# Designing a nanobody against a radical SAM protein

The target is a radical SAM protein from unclassified Candidatus Margulisiibacteriota.

Target sequence: MNTIAYIIKNNLYLNITNSCSNDCTFCIRQKPHAFNDEFELWLDHEPSEVEILTSIKQPETFDEIVFCGYGEPLTRLAMVKSVAKYLKNKGCMIRVDTNGTSNLIHKKNIVPELVGLVDTVSISLNAHNAELYSELCCPKFGIKTFEEVLKFARLCKKLLPRTQLTVVEFPKVDIPACQKIADDIGVTLKIRRYYEEDYAGFK

Starting nanobody, numbered sequentially along the chain: QVQLQESGGGLVQAGGSLRLSCAASGSLSRFNIVGWYRQAPGKQRELVAVIVNRVIDYADSVKGRFTISRDNAKNTVYLQMDSLRPEDTAVYYCNAGHLFIPFLQYWGQGTQVTVSS

Backbone model:
Amino acid sequence: MNTIAYIIKNNLYLNITNSCSNDCTFCIRQKPHAFNDEFELWLDHEPSEVEILTSIKQPETFDEIVFCGYGEPLTRLAMVKSVAKYLKNKGCMIRVDTNGTSNLIHKKNIVPELVGLVDTVSISLNAHNAELYSELCCPKFGIKTFEEVLKFARLCKKLLPRTQLTVVEFPKVDIPACQKIADDIGVTLKIRRYYEEDYAGFK
Amino acid sequence: QVQLQESGGGLVQAGGSLRLSCAASGSLSRFNIVGWYRQAPGKQRELVAVIVNRVIDYADSVKGRFTISRDNAKNTVYLQMDSLRPEDTAVYYCNAGHLFIPFLQYWGQGTQVTVSS
């Protein structure tokens, strides 16, 4: 069974595509089987709007509805906008978890299209410079991706209610440098301790 | 479902070596994070060594003494531990996860390493 909507703590997550712009040729391009028996996040097809909407139950009871799954949700910008509009009409708070490459994907500034639909954008920074970013994230758009992610973050800060950057804490990642990047843009930095995430409903 | 099982722990004298293995029941090639953590009695679990895609990193306390490696064909992660010290005594845990899906990760059950003086 393919999982479109899944619950972790008080949030509802929407998994709408397998497509991603940050492919690791060693890992991400393989077609995985079920990652967890309860959650089968690899989709056998991209779900239609009807399939996504029918998977959503009582969305107003959650703290946030989060576009986050196996792929990059903003590859399906039109679908994100349509589903977010439906959910906003129900009074929901909308977050998008993104790798920040959507303007490269769509070859235009798409951030204005999220205004009034997305309350929070959480952007995966993960590195303090382009060189480490390229090694950690394996971006399809190459070395320029890191600077484009920063530009995307600045656009989101300017136009959307809340923008945050995220980083996973590894020894080679210079957390003070990542914090300075976030401060210069004027957004918060969320530091993920990898160990703490093992309680998010996967065993 | 992926399950991880550590082996290779045991009792060793200070200055000695051990090689830990972590066998996976499924394909490790789908995980872009693999690593080793350890937990000594009364302490929090701490990172020892990690591979994130092509990046290899170590805690300062083990740098130069420990080497992490992975063999995707054998679905196995290794930790070579040289020049062992009593403060390396801990339960060692294998971990596999995904950089962009933070809640998708798996842990082994742990293997005890005891370094005697």

All structures and binding effects described here are computed predictions, not measurements.

## Candidate 1

What does D57→E do in the binder's CDR2?

Result: It is expected to hurt, so the starting design remains the current lead. Glutamate still touches target P171 and K172, but loses aspartate's hydrogen bond to the K172 backbone. Binder I56 also loses its backbone bond to K172, suggesting that the longer side chain disturbs a close fit.

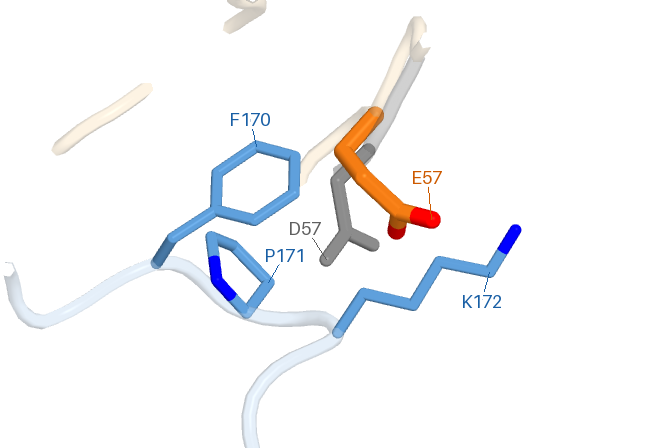
D57→E beside target F170, P171 and K172, with the old side chain gray, the new one orange and target residues blue. Dashes in these pictures mark polar contacts in a single prediction; the description keeps to bonds found in a majority of the models.

## Candidate 2

How does N95→T fare at the base of CDR3?

Result: It is expected to help greatly and joins the current lead. Asparagine only rests against target Y194, whereas threonine also hydrogen-bonds to it. The short, branched side chain probably holds its hydroxyl well placed for that tyrosine.

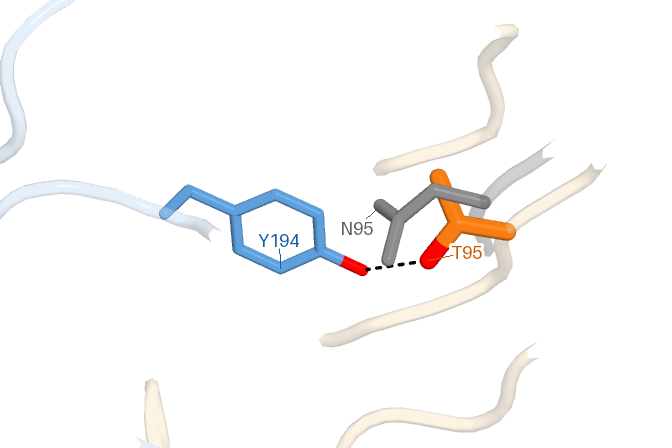
N95→T beside target Y194.

## Candidate 3

What follows from D57→T in CDR2?

Result: The substitution is predicted to be harmful and is dropped. Threonine keeps target P171 but no longer touches K172 or bonds to its backbone. Glutamate loses that bond too, so aspartate's geometry seems to matter beyond its charge.

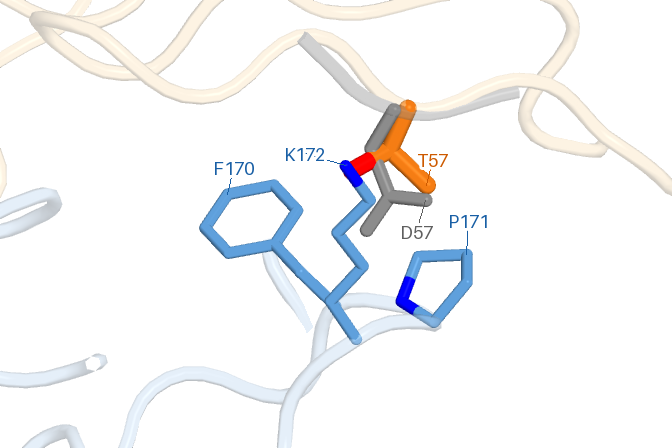
D57→T beside target F170, P171 and K172.

## Candidate 4

What happens with L28→P + L99→P, in CDR1 and CDR3?

Result: The pair is expected to hurt badly, and the current lead stands. Binder position 28 has no stable target contact either way. Binder L99 lies against target N126, L136 and V168, which proline trades for F170. Lost packing is a plausible cause, though either proline could distort its loop.

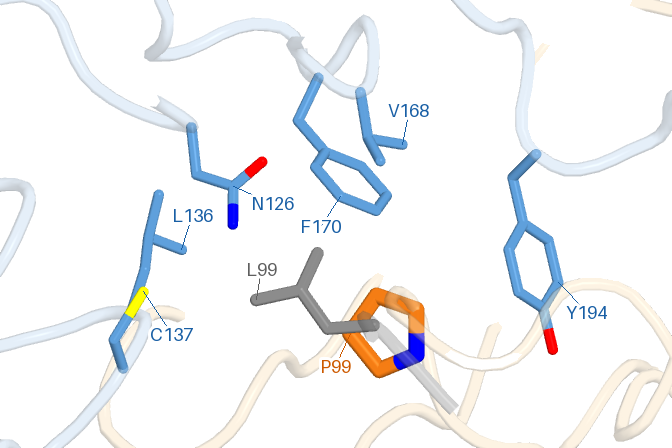
L99→P among target N126, L136, V168 and F170.

## Candidate 5

How does the binder respond to S27→A + Q105→F, in CDR1 and CDR3?

Result: This candidate is predicted to be harmful and is set aside. Alanine cannot make serine's hydrogen bond to target Q30. Phenylalanine keeps glutamine's contact with target Y194 but exchanges Y199 for Y195. The binder also shifts, separating its T95 from target Y194, which may explain part of the cost.

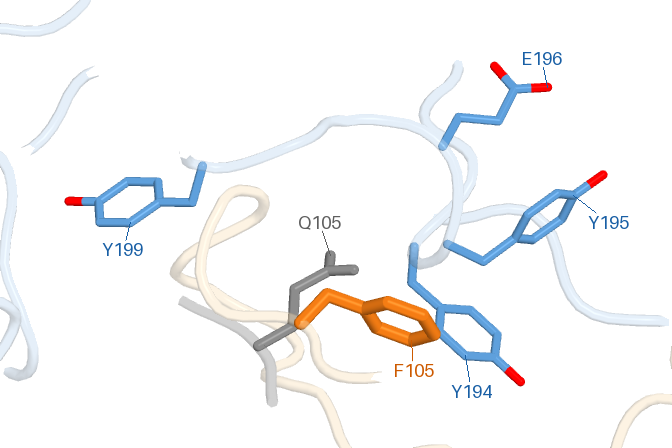
Q105→F near target Y194, Y195 and Y199.

## Candidate 6

What comes of I33→G + N53→S, in CDR1 and CDR2?

Result: Together they are predicted to be very harmful, and neither is kept. Glycine gives up nearly all of isoleucine's contact with target F170 and Y194, and binder T95 loses its hydrogen bond to Y194. Serine retains asparagine's bond to the target L136 backbone but leaves C138. Uncovering the aromatic rings may be costly, though the substitutions are not separated.

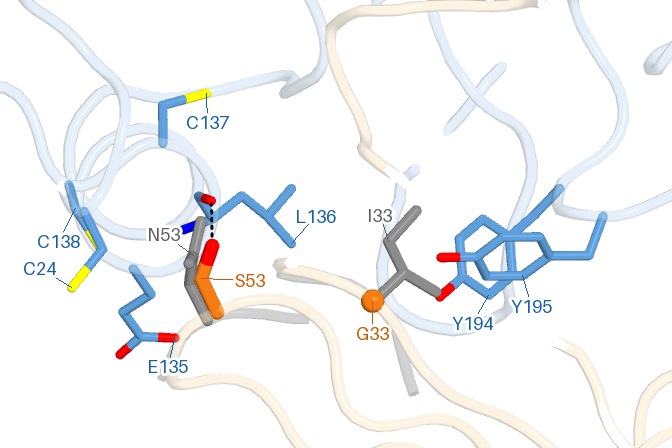
I33→G + N53→S near target L136, C138 and Y194.

## Candidate 7

What is the effect of S29→D + I56→N, in CDR1 and CDR2?

Result: The pair is expected to help, and both enter the current lead. Serine only grazes target F26 and I28, while aspartate settles against target R29, whose positive charge may suit it. Binder position 56 keeps its backbone hydrogen bond to target K172. Neither substitution can be credited alone.

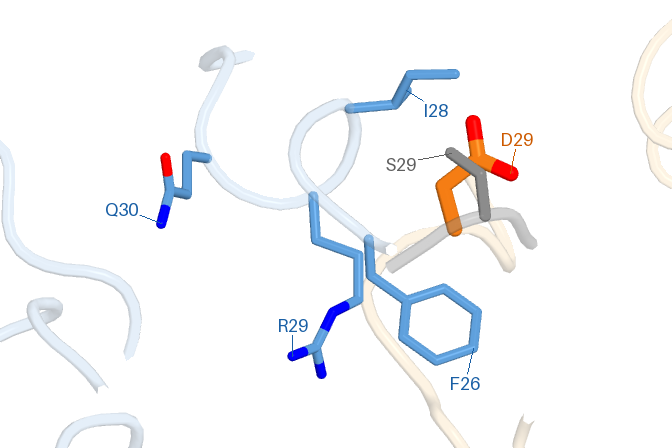
S29→D near target F26, I28, R29 and Q30.

## Candidate 8

How does V50→G + F100→A play out in CDR2 and CDR3?

Result: It is expected to hurt severely and is discarded. Glycine barely reaches target F170, which valine covers. The binder's F100 ring sits against target N22, S124 and C137, whereas alanine only brushes other residues. Both substitutions probably leave gaps in the interface.

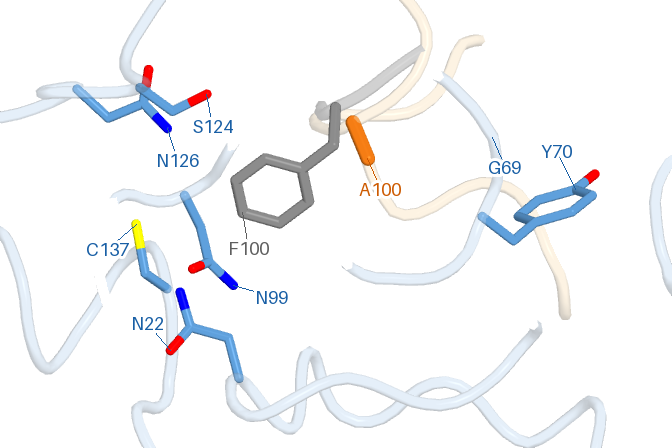
F100→A among target N22, G69, Y70, S124 and C137.

## Candidate 9

What does I101→V do in CDR3?

Result: It is predicted to be harmless but no gain, so the current lead keeps isoleucine. Valine holds on to target Y70 while losing L41 and G69. This position apparently tolerates a smaller hydrophobic side chain.

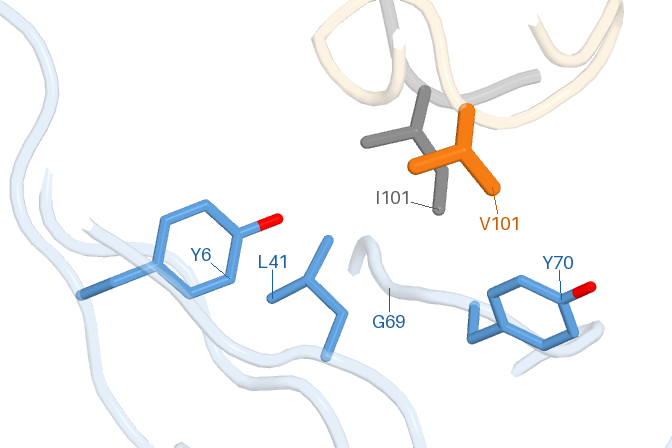
I101→V near target L41, G69 and Y70.

## Candidate 10

And I101→L, at the same position?

Result: Leucine is expected neither to help nor to hurt, and the current lead is unchanged. It touches target G69 and Y70, though not L41. The exact branching of the side chain seems to matter little.

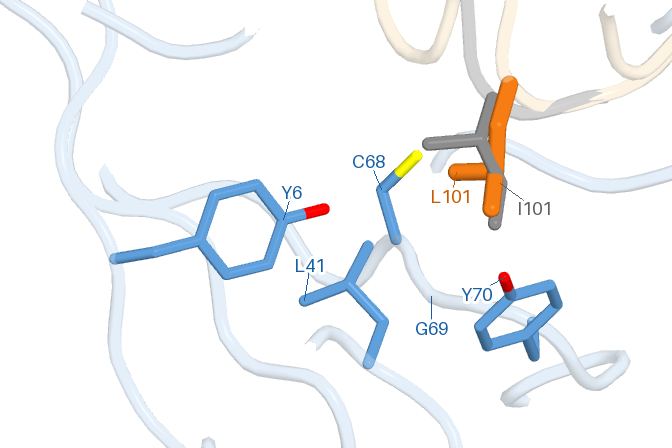
I101→L near target L41, G69 and Y70.

## Candidate 11

What happens when CDR3 takes L99→I + P102→E?

Result: The combination is predicted to be harmful and is not kept. Isoleucine stays against target N126 but swaps V168 for L136. Glutamate keeps proline's contact with target R192 and forms a salt bridge with K190, yet lies close to the target's negative D97. Repulsion or the loss of proline's rigidity may outweigh the bridge, and isoleucine may contribute.

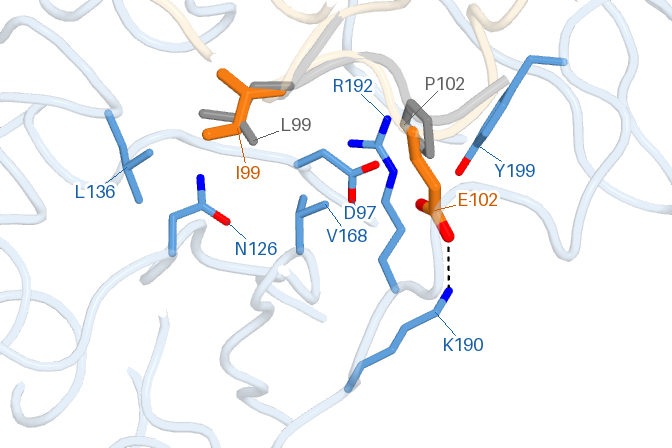
L99→I + P102→E near target D97, N126, L136, V168, K190 and R192.

## Candidate 12

How does N53→R fare in CDR2?

Result: Arginine is expected to hurt greatly and is dropped. It still touches target L136 and C138 but loses the hydrogen bond to the L136 backbone. Neighboring binder R54 also loses its packing and backbone bond with target E135, suggesting that the bulky newcomer displaces the loop.

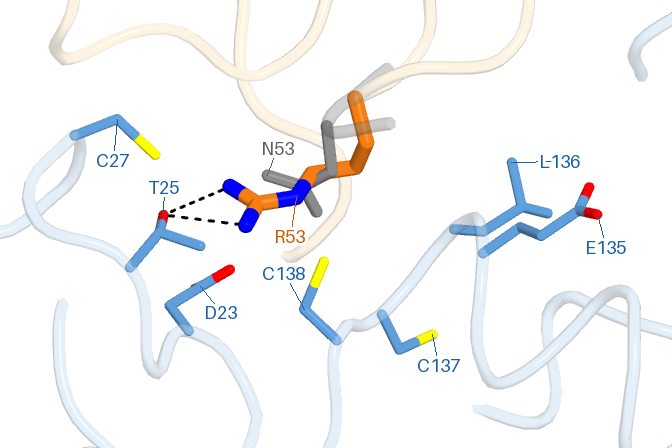
N53→R near target E135, L136 and C138.

## Candidate 13

What does T95→N + I101→L do in CDR3?

Result: The pair is predicted to be harmful, so the current lead stands. Binder positions 95 and 96 lose their hydrogen bonds to target Y194, and leucine misses target L41. Since I101→L alone is neutral, the loss of threonine is the likely cause, in agreement with candidate 2.

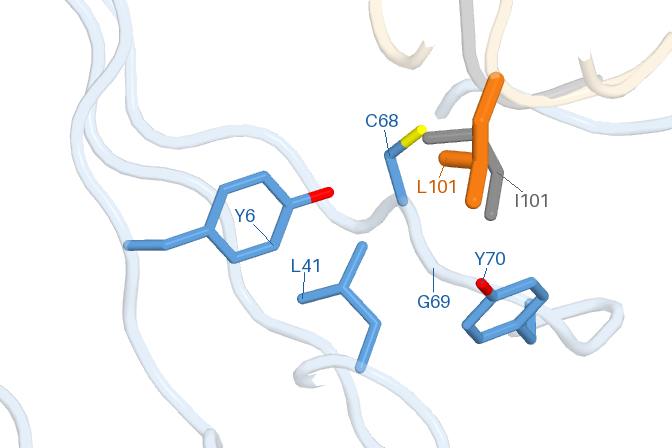
I101→L beside target Y6, L41, G69 and Y70.

## Candidate 14

What follows from I101→D + F103→I, also in CDR3?

Result: These substitutions are expected to hurt and are set aside. Aspartate hydrogen-bonds to target Y6 but gives up packing with L41, G69 and Y70. At binder position 103, isoleucine keeps target I8 and Y199 but loses Y13 and F202. A charge among hydrophobic neighbors, the missing ring, or both could be responsible.

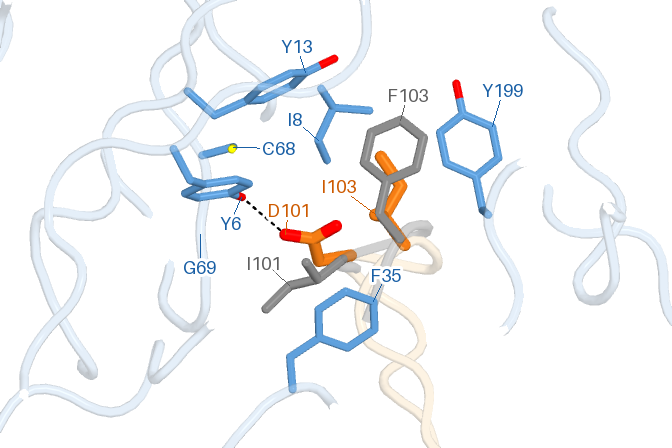
I101→D + F103→I near target Y6, I8, Y13, G69 and Y199.

## Candidate 15

How does the binder respond to V50→M in CDR2?

Result: Methionine is predicted to be harmful, and valine stays. The longer side chain keeps target F170 and also reaches Y194, but binder I33 loses contact with F170. Methionine may gain its reach by crowding out a neighbor.

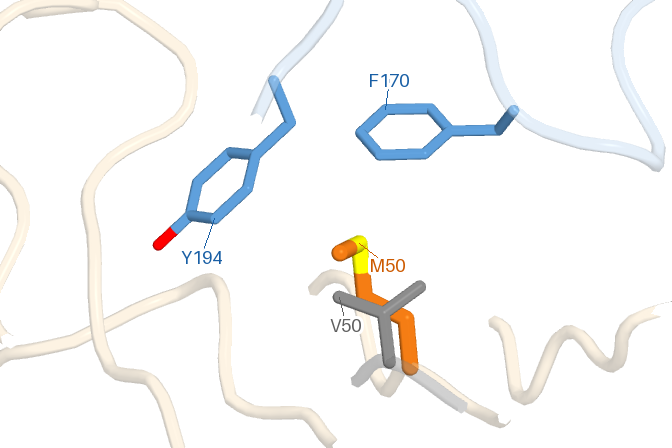
V50→M beside target F170 and Y194.

## Candidate 16

What comes of V52→F + A59→D in CDR2?

Result: This pair is expected to hurt and is discarded. Phenylalanine touches target L136 and F170 just as valine does, and binder position 59 only grazes target P171 either way. Binder R54 loses its hold on target E135, perhaps because the ring moves the loop, but the contacts do not settle the cause.

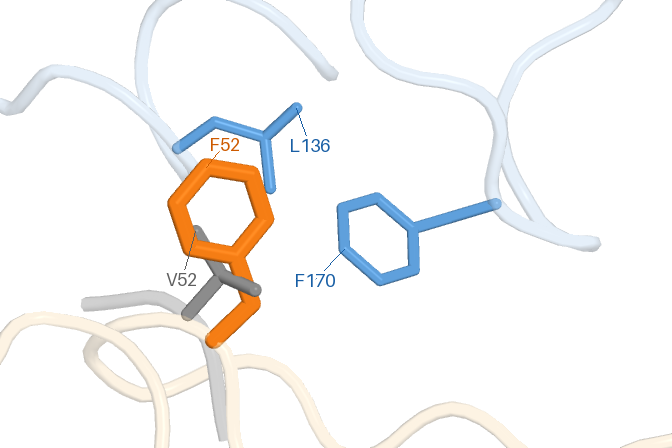
V52→F beside target L136 and F170.

## Candidate 17

What is the effect of N53→G + I101→L, in CDR2 and CDR3?

Result: The pair is predicted to be helpful and joins the current lead. Glycine loses the hydrogen bond to target L136 and only skims that surface, while leucine keeps target L41, G69 and Y70. Elsewhere, binder Q1 gains a backbone bond to target E38, and binder R30 and F31 meet target F39. Leucine alone is neutral, which points to glycine, alone or in combination. Its own contacts do not explain the gain, though it may let the loop relax.

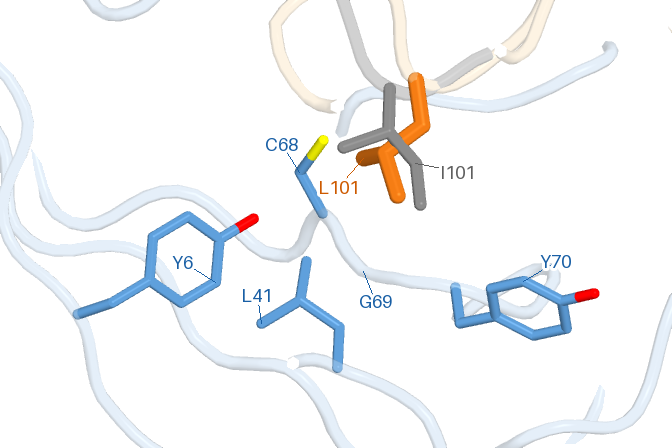
I101→L among target L41, C68, G69 and Y70.

## Candidate 18

How does V52→N + G97→H fare, in CDR2 and CDR3?

Result: It is predicted to be very harmful and is dropped. In the current lead, V52 rests against target L136 and F170, and binder G97 lightly touches target Y194. The altered binder cannot be placed reliably, so its contacts are unknown. Polarity on a hydrophobic patch and crowding near Y194 are only possible explanations.

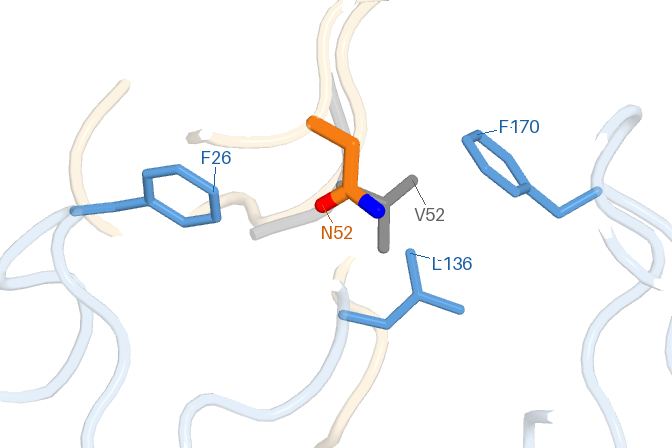
V52→N with target F26, L136 and F170.

## The resulting design and what this target wants

Candidate 17 is the best overall. It carries S29→D + N53→G + I56→N + N95→T + I101→L, which together are expected to help greatly relative to the start.

Final sequence: QVQLQESGGGLVQAGGSLRLSCAASGSLDRFNIVGWYRQAPGKQRELVAVIVGRVNDYADSVKGRFTISRDNAKNTVYLQMDSLRPEDTAVYYCTAGHLFLPFLQYWGQGTQVTVSS

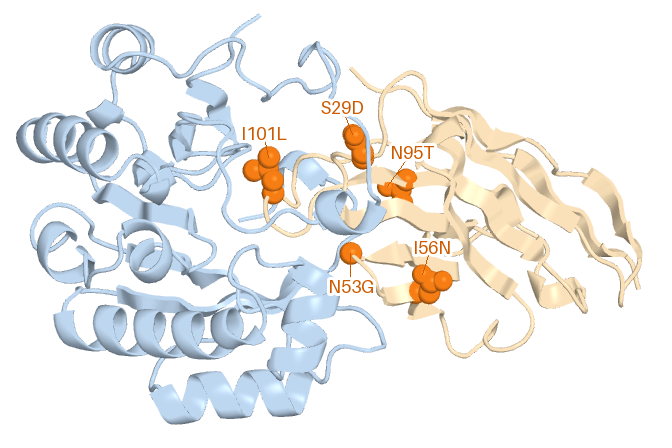
The final complex, with the target pale blue, the binder pale orange and side chains that differ from the start as orange spheres.

The predictions most clearly favor threonine at binder position 95, hydrogen-bonded to target Y194, and aspartate at 57, bonded to the target K172 backbone. Over the target surface formed by L136, V168, F170 and Y194, they favor the binder's modestly sized aliphatic I33, V50, V52 and L99. They also favor aromatic rings at binder 100, against target N22, S124 and C137, and at binder 103, against target I8 and Y199. Apart from V50, the evidence for these hydrophobic positions comes only from paired substitutions.

Binder position 101 accepts isoleucine, valine or leucine against target Y70. Glycine is favored at binder 53 alongside L101, and D29 and N56 are favored as a pair.

The predictions disfavor arginine at binder 53, methionine at 50, and glutamate or threonine at 57. They also disfavor combinations that strip away hydrophobic side chains, make them polar, add prolines to the loops or place an acid near target D97.